The site on this target, a CGNR zinc finger domain-containing protein from Actinomycetes, posed a mixed chemical problem: a binder had to cover a largely nonpolar helical surface while accommodating the charged side chains and exposed backbone around it.

The target sequence was: MHINPYGSDAVVLACALHNQPPSSPAELDAVCAEHGLNLEEETTQKDLGQVLDFLDSWAAVPDPGTDEAARIGRVNELLAAWAGPPQLTDHARDGWHLHYRPAPASTARIVCTMLSVGTALFLIERGTDAIATCAAEGCRTVFADRSRNRTQRYCSPACANRQAVRRHRRRAR

The starting 77-residue minibinder was: SALAQLALMLAALAEEIEDPKVRRIVLDFLEALARGEATEEQAEEAKRHQKTSLVQMLVGLGLQIFRIMQREARRRQ

Folding the sequences together gives this model.
Amino acid sequence: MHINPYGSDAVVLACALHNQPPSSPAELDAVCAEHGLNLEEETTQKDLGQVLDFLDSWAAVPDPGTDEAARIGRVNELLAAWAGPPQLTDHARDGWHLHYRPAPASTARIVCTMLSVGTALFLIERGTDAIATCAAEGCRTVFADRSRNRTQRYCSPACANRQAVRRHRRRAR
Amino acid sequence: SALAQLALMLAALAEEIEDPKVRRIVLDFLEALARGEATEEQAEEAKRHQKTSLVQMLVGLGLQIFRIMQREARRRQ
């Protein structure tokens, strides 16, 4: 029920899907629902495939090997692919207003558009490196840095503690 | 502006909102964001309807756009 005023729920969902990609339409629905996105339309195998293709492309965002320009470029590519413009309707008798002609939006369109927009907004507000891979040795978990000072380096306190123990042991040797 | 385009992208998804009263409120807010004319009153009205999952995420992203726009406007003062 708690609403994140910064829209980070979309980025948290993107991270969750990236960290554990769903293997079925039902799993995609379940993960979306856990993050507050209940999908009314039937999720198809085609939707799953499109979301998985999106996640493969999105993976460049937290990749430590991606420089800032490449990261921004990838977000712009995702916006272009998924967040298409509204269409004018031919309701000419109502005059000059913009209608969003709804083709029923597929699960893939809903999910990937929201994740694209949410990623862009998160990077605008938090910094272009705010979606990152955990710095703990051996961890590949991706997270969104929601810390007050934008200083989060680890996906969890457990990884932070493990890395602190490793640093201490290296100093003692 | 890039923020206005993001608001229009969200408005396209708001057509999927089933409740016509909520759909109108959310669309009015997002379209006003796209025109740079969104008010605190519209933002608060949309916020009161963050009870369903689709509306929750759409409004959350819209509020984020609104706050960014407000921050930019104050910086120019």

All structures and outcomes here were computed, so they reflect a model's picture of the interface and not an experiment. At the outset, binder helices 1 and 4 lay against target I110, M114, V117 and L121. Each design was made from the best so far, the parent sequence, and compared with it.

The S53N and E72R variant was predicted to be a much stronger binder. On helix 4, S53 had rested against target L37 and N38, bonding to the N38 backbone, whereas N53 hydrogen-bonded to target E40. R72 grazed target I124, where the glutamate had made no steady contact. A positive charge may have suited the neighborhood of target E125, although the two replacements could not be separated. Both were carried forward.

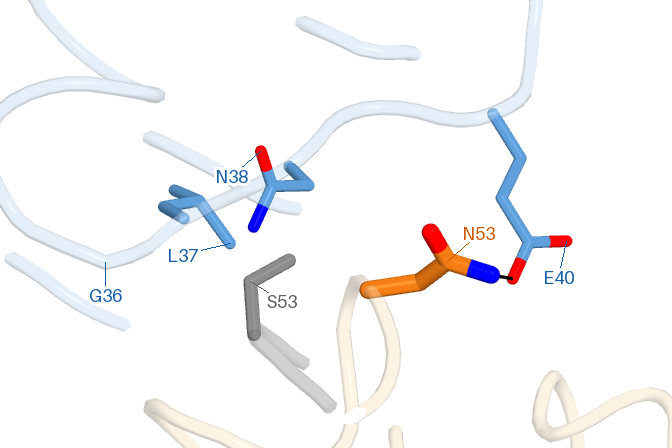
S53N near target G36, L37, N38 and E40, with the old side chain gray, the new one orange and target residues blue. Each close-up shows one of several predicted models, with close polar atoms joined by dashes; only those that persist from model to model count as bonds in the text.

The predicted outcome of N53S with F66Y was essentially no change. Serine kept the hydrogen bond to target E40, and neither ring at binder position 66 steadily touched the target. Asparagine thus seemed dispensable, which pointed indirectly to R72 for the earlier gain. The parent sequence stayed.

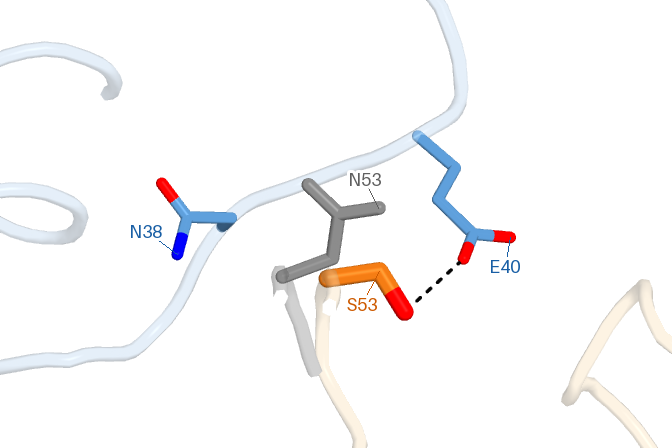
N53S beside target N38 and E40.

Introducing N53R and M57D sharply decreased predicted affinity, and the binder no longer had a reliable placement. M57, on helix 4, had nestled among target D9, A10, L37 and M114. A carboxylate in that mostly greasy spot, beside another aspartate, was a plausible cause, though the bulky R53 may have contributed.

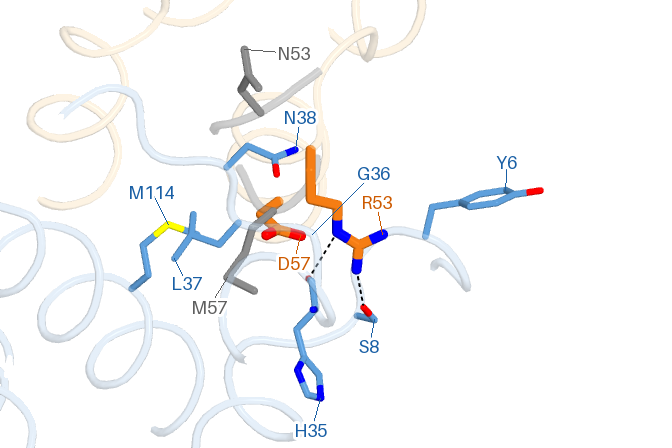
M57D and N53R with target residues including Y6, L37, N38 and M114.

With E18A and R72A, binding was likely to be poorer. Alanine in the binder's loop removed a close approach of like charges between E18 and target E40, which should have helped, while A72 gave up the light touch on target I124. Suspicion again fell on losing the arginine, without proof.

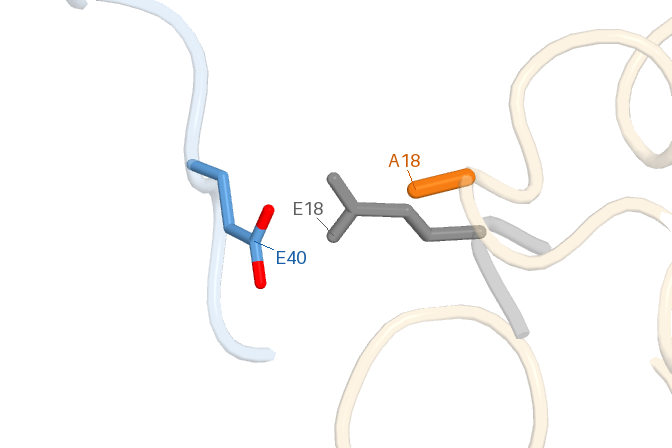
E18A near target E40.

E44W with L54V had no appreciable effect on modelled binding. Position 44, on helix 3, made no steady contact as either residue. On helix 4, valine preserved both the packing on target M114 and the backbone hydrogen bond to target N38, so a smaller nonpolar side chain apparently sufficed.

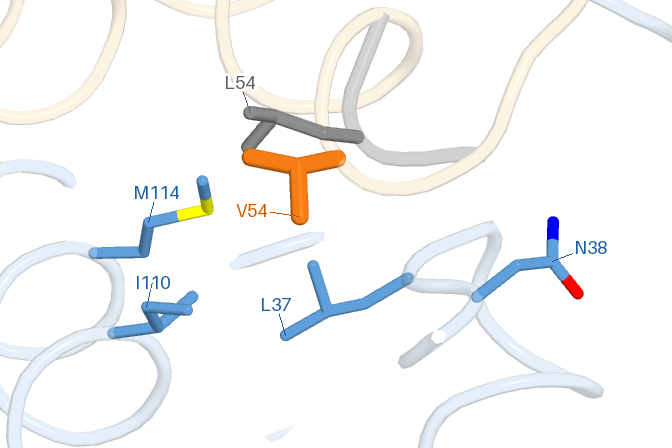
L54V among target L37, N38, I110 and M114.

A12S and K47S rendered the binder less potent in the prediction. S12, on helix 1, gained contact with target Y100 and a hydrogen bond to target R109, but shortening K47 on helix 3 removed its packing on target Y6. That loss may have outweighed the new bond.

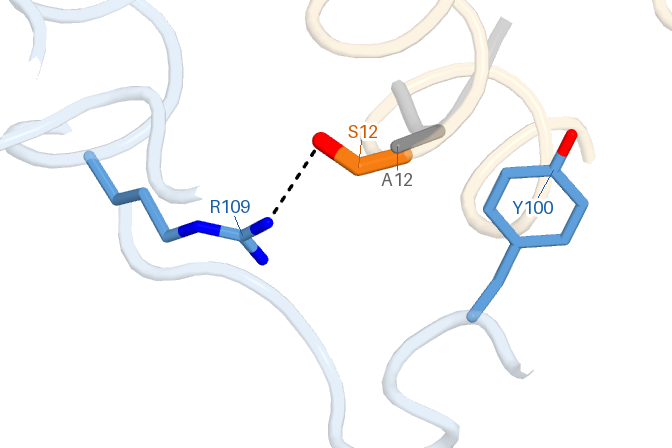
A12S with target Y100 and R109.

The L13Q and R71E variant was computed to be the stronger binder. L13, on helix 1, had packed against target I110, T113 and M114; glutamine instead hydrogen-bonded to target R109. E71, on helix 4, forfeited the arginine's salt bridge to target E125. The binder also shifted, with L6 and M9 leaving target V117, L3 reaching target I124, and N53 meeting target L39 and the N38 backbone. The gain may have come from this whole reseating, and the design became the parent sequence.

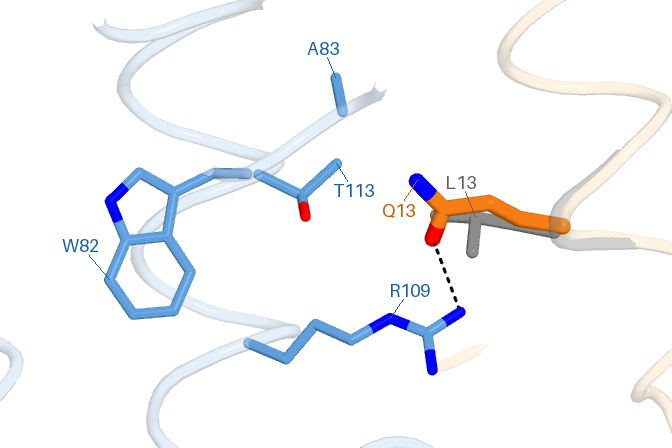
L13Q with target W82, A83, R109 and T113, the old binder laid onto the new pose.

The outcome of L8E with R67M was a large predicted loss. Binder position 8 had no steady contact before or after, while methionine on helix 4 lost the packing of R67 on target Y6. A new salt bridge from binder R75 to target E125 did not rescue the design. Both replacements made the binder more negative, perhaps a liability near the target's acidic residues.

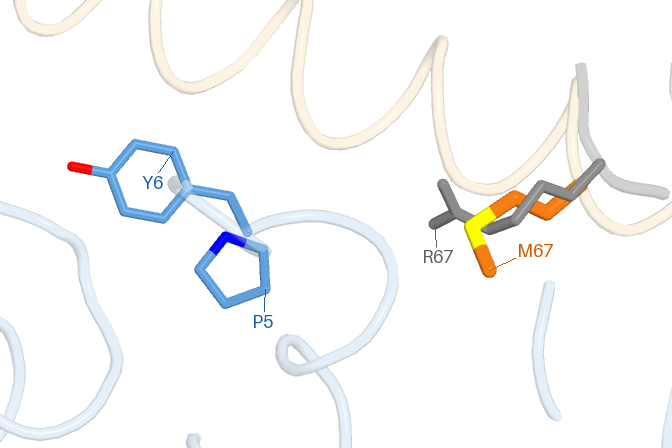
R67M beside target P5 and Y6.

Introducing A12G and Q64E left predicted affinity about unchanged. Glycine brushed target Y100 just as alanine had. E64, on helix 4, kept its packing on target L121 and added target G7, which may have offset bringing a negative charge near target E125.

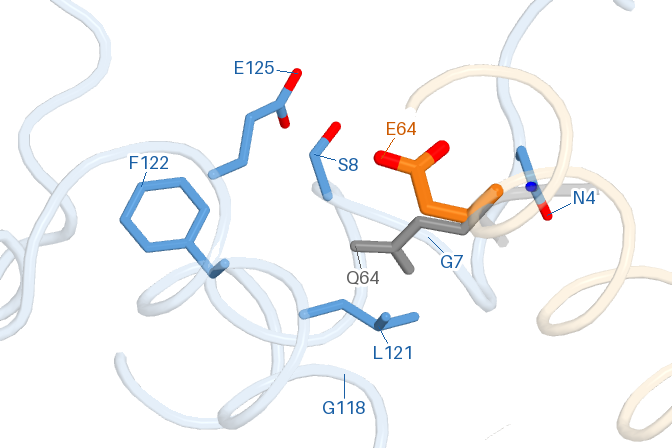
Q64E with target residues including G7, L121 and E125.

With M9L and R67H, binding was expected to be poorer. The branched leucine on helix 1 still reached target A83 but no longer L79. Histidine stayed against target Y6, yet lacked arginine's length and dependable charge. Either change could have been responsible.

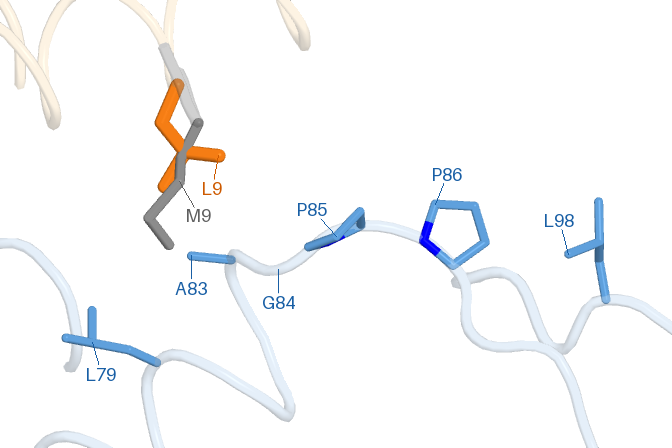
M9L with target residues including L79 and A83.

A2G with K47L was strongly unfavorable for modelled binding. Glycine lost a faint contact with target I124, and leucine skimmed target I3 and P5, where the lysine in this parent sequence had held no steady contact. Such small changes did not explain so large a drop, though glycine can loosen a helix.

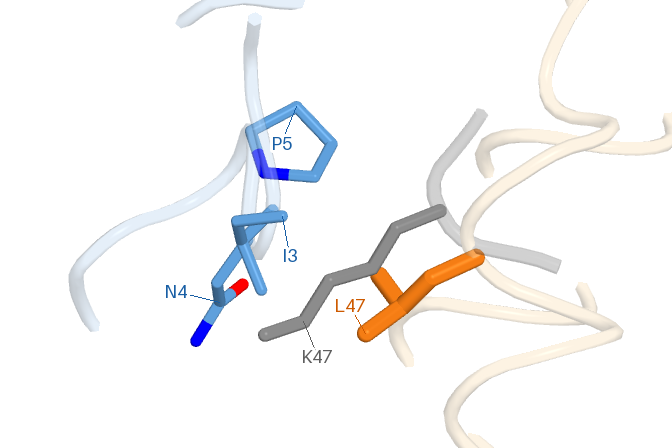
K47L near target I3, N4 and P5.

Q64R left the binder about equally potent in the prediction. Arginine retained the packing on target L121, touched G7 and formed a salt bridge with E125. Since glutamate had also been tolerated here, packing by the side-chain stem seemed to matter more than the charge at its tip. The replacement was not kept.

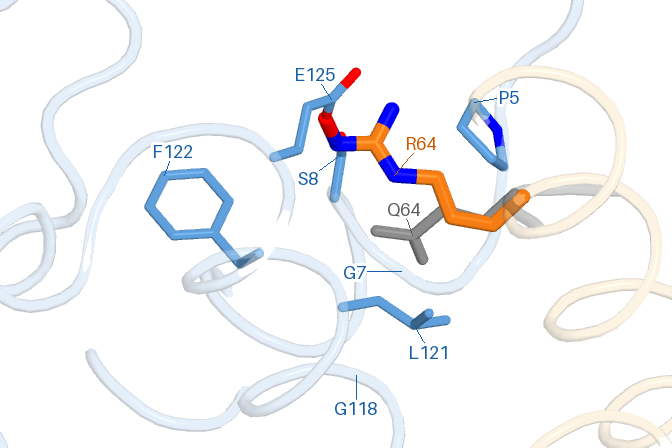
Q64R with target residues including G7, L121 and E125.

The E16K variant was predicted to be a much weaker binder. E16, on helix 1, had formed a salt bridge with target R109, and lysine put a positive charge beside that same arginine. As a lone replacement, this was good evidence that attraction had turned to repulsion at an important spot.

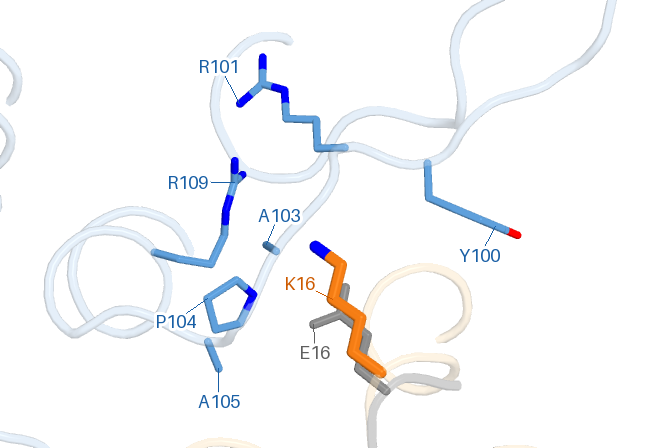
E16K with target R109 and nearby residues including Y100, R101 and A105.

The computed outcome of L6K with R72Q was a large loss. K6, on helix 1, still lay on target L121 and also reached L79, but brought a charge onto a nonpolar surface. Q72 lost the glancing contact with target I124 along with its positive charge. Both could have been costly.

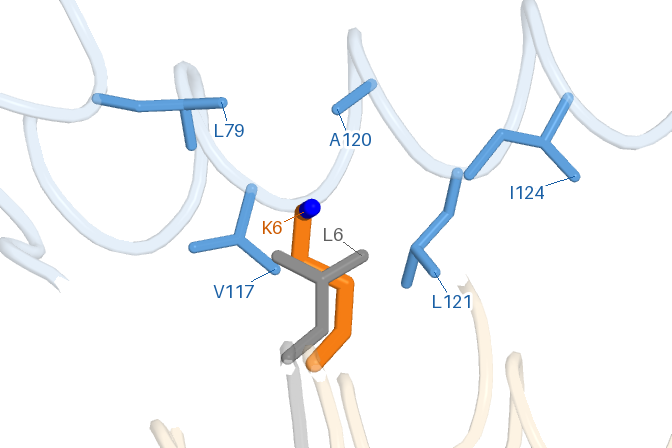
L6K among target L79, V117, A120, L121 and I124.

Introducing A12N left expected affinity much as it was. The binder's asparagine traded a marginal contact with target Y100 for an equally marginal one with P85, as might be expected of a position on the rim of the interface.

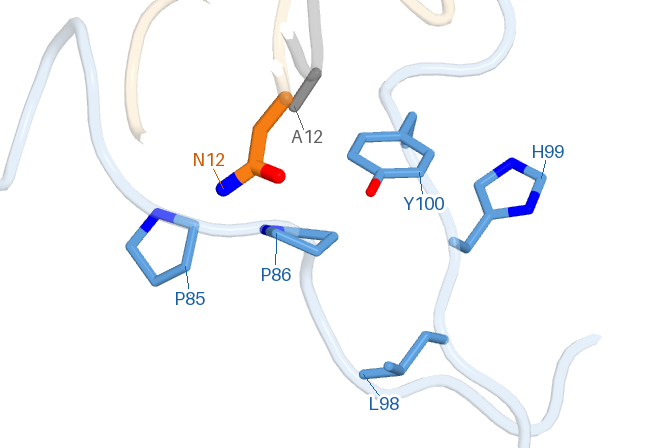
A12N near target residues including P85 and Y100.

With E16Y and I68L, binding was likely to be far poorer. Tyrosine packed on target R101 and A105 and bonded to the P102 backbone, but gave up the salt bridge to R109. L68, on helix 4, kept target E125 and lost L121. The binder shifted, and its N53 left target N38, L39 and I110. The result fitted a need for an acid at position 16, although I68L shared the suspicion.

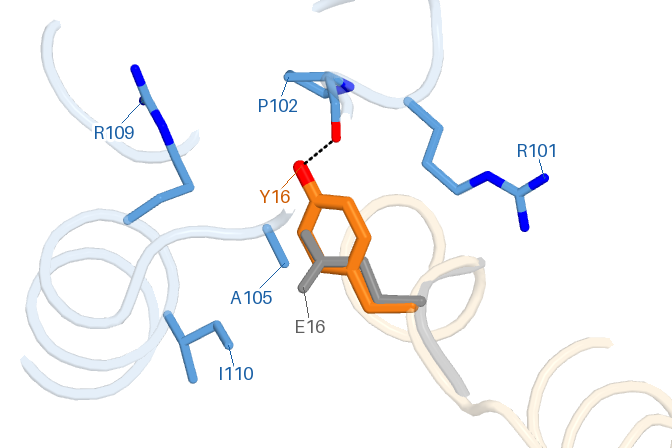
E16Y with target R101, P102, A105, R109 and I110, the old binder laid onto the new pose.

N53S, made alone, was favorable for predicted binding. Serine kept the packing on target L39 and I110 but dropped the hydrogen bond to the N38 backbone, which binder Q56 took up in place of its bond to G36. Binder E44 gained a hydrogen bond to target Y6, and L61 settled on target M114. The same replacement had made no difference when paired with F66Y, so the smaller residue may have helped only once the binder had been reseated. It was kept.

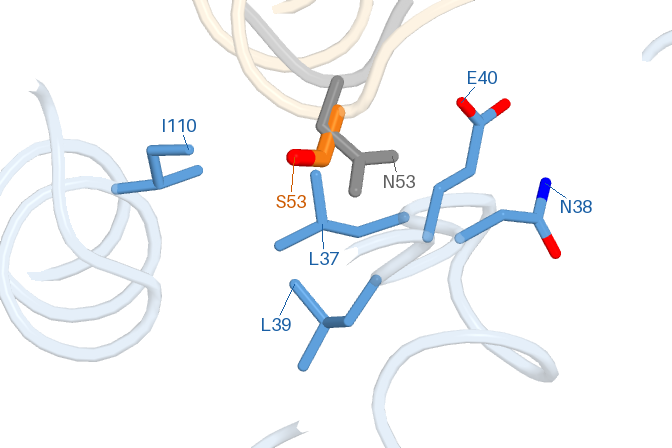
N53S with target L37, N38, L39, E40 and I110.

That design was the best overall, with a confidently modelled interface and much better predicted binding than the start. With position 53 back to serine, it differed only by L13Q, R71E and E72R.

Its sequence was: SALAQLALMLAAQAEEIEDPKVRRIVLDFLEALARGEATEEQAEEAKRHQKTSLVQMLVGLGLQIFRIMQERARRRQ

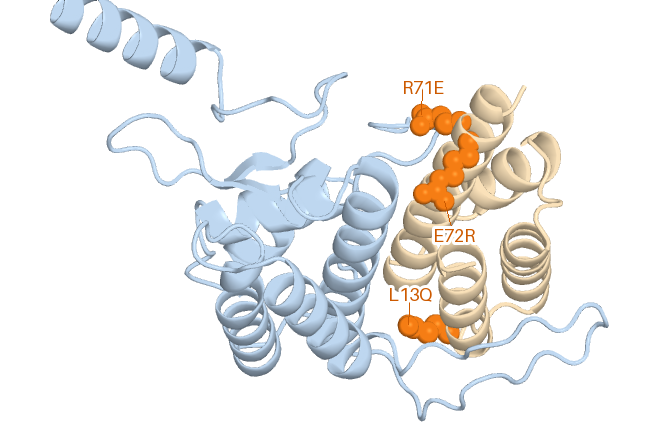
The whole final complex, target pale blue and binder pale orange, with side chains that differ from the start as orange spheres.

The predictions favored a nonpolar center, with binder M57 and L61 over target I110, M114 and V117, and L6, I65 and I68 on target L121. At the edge, target R109 wanted an acid at binder position 16, the clearest single preference, with Q13 as a further polar partner. Binder position 53 did best as a small serine against target L39 and I110.

On evidence from paired replacements only, the predictions also favored keeping binder R67, which ended up bridging target D9 and E125, and K47 and R72, which bonded to the backbones of target P5 and I124. Positions 12 and 64 accepted varied side chains with no gain. They disfavored a positive charge facing R109 and, less certainly, charges at binder positions 6 and 57 or the loss of those basic residues.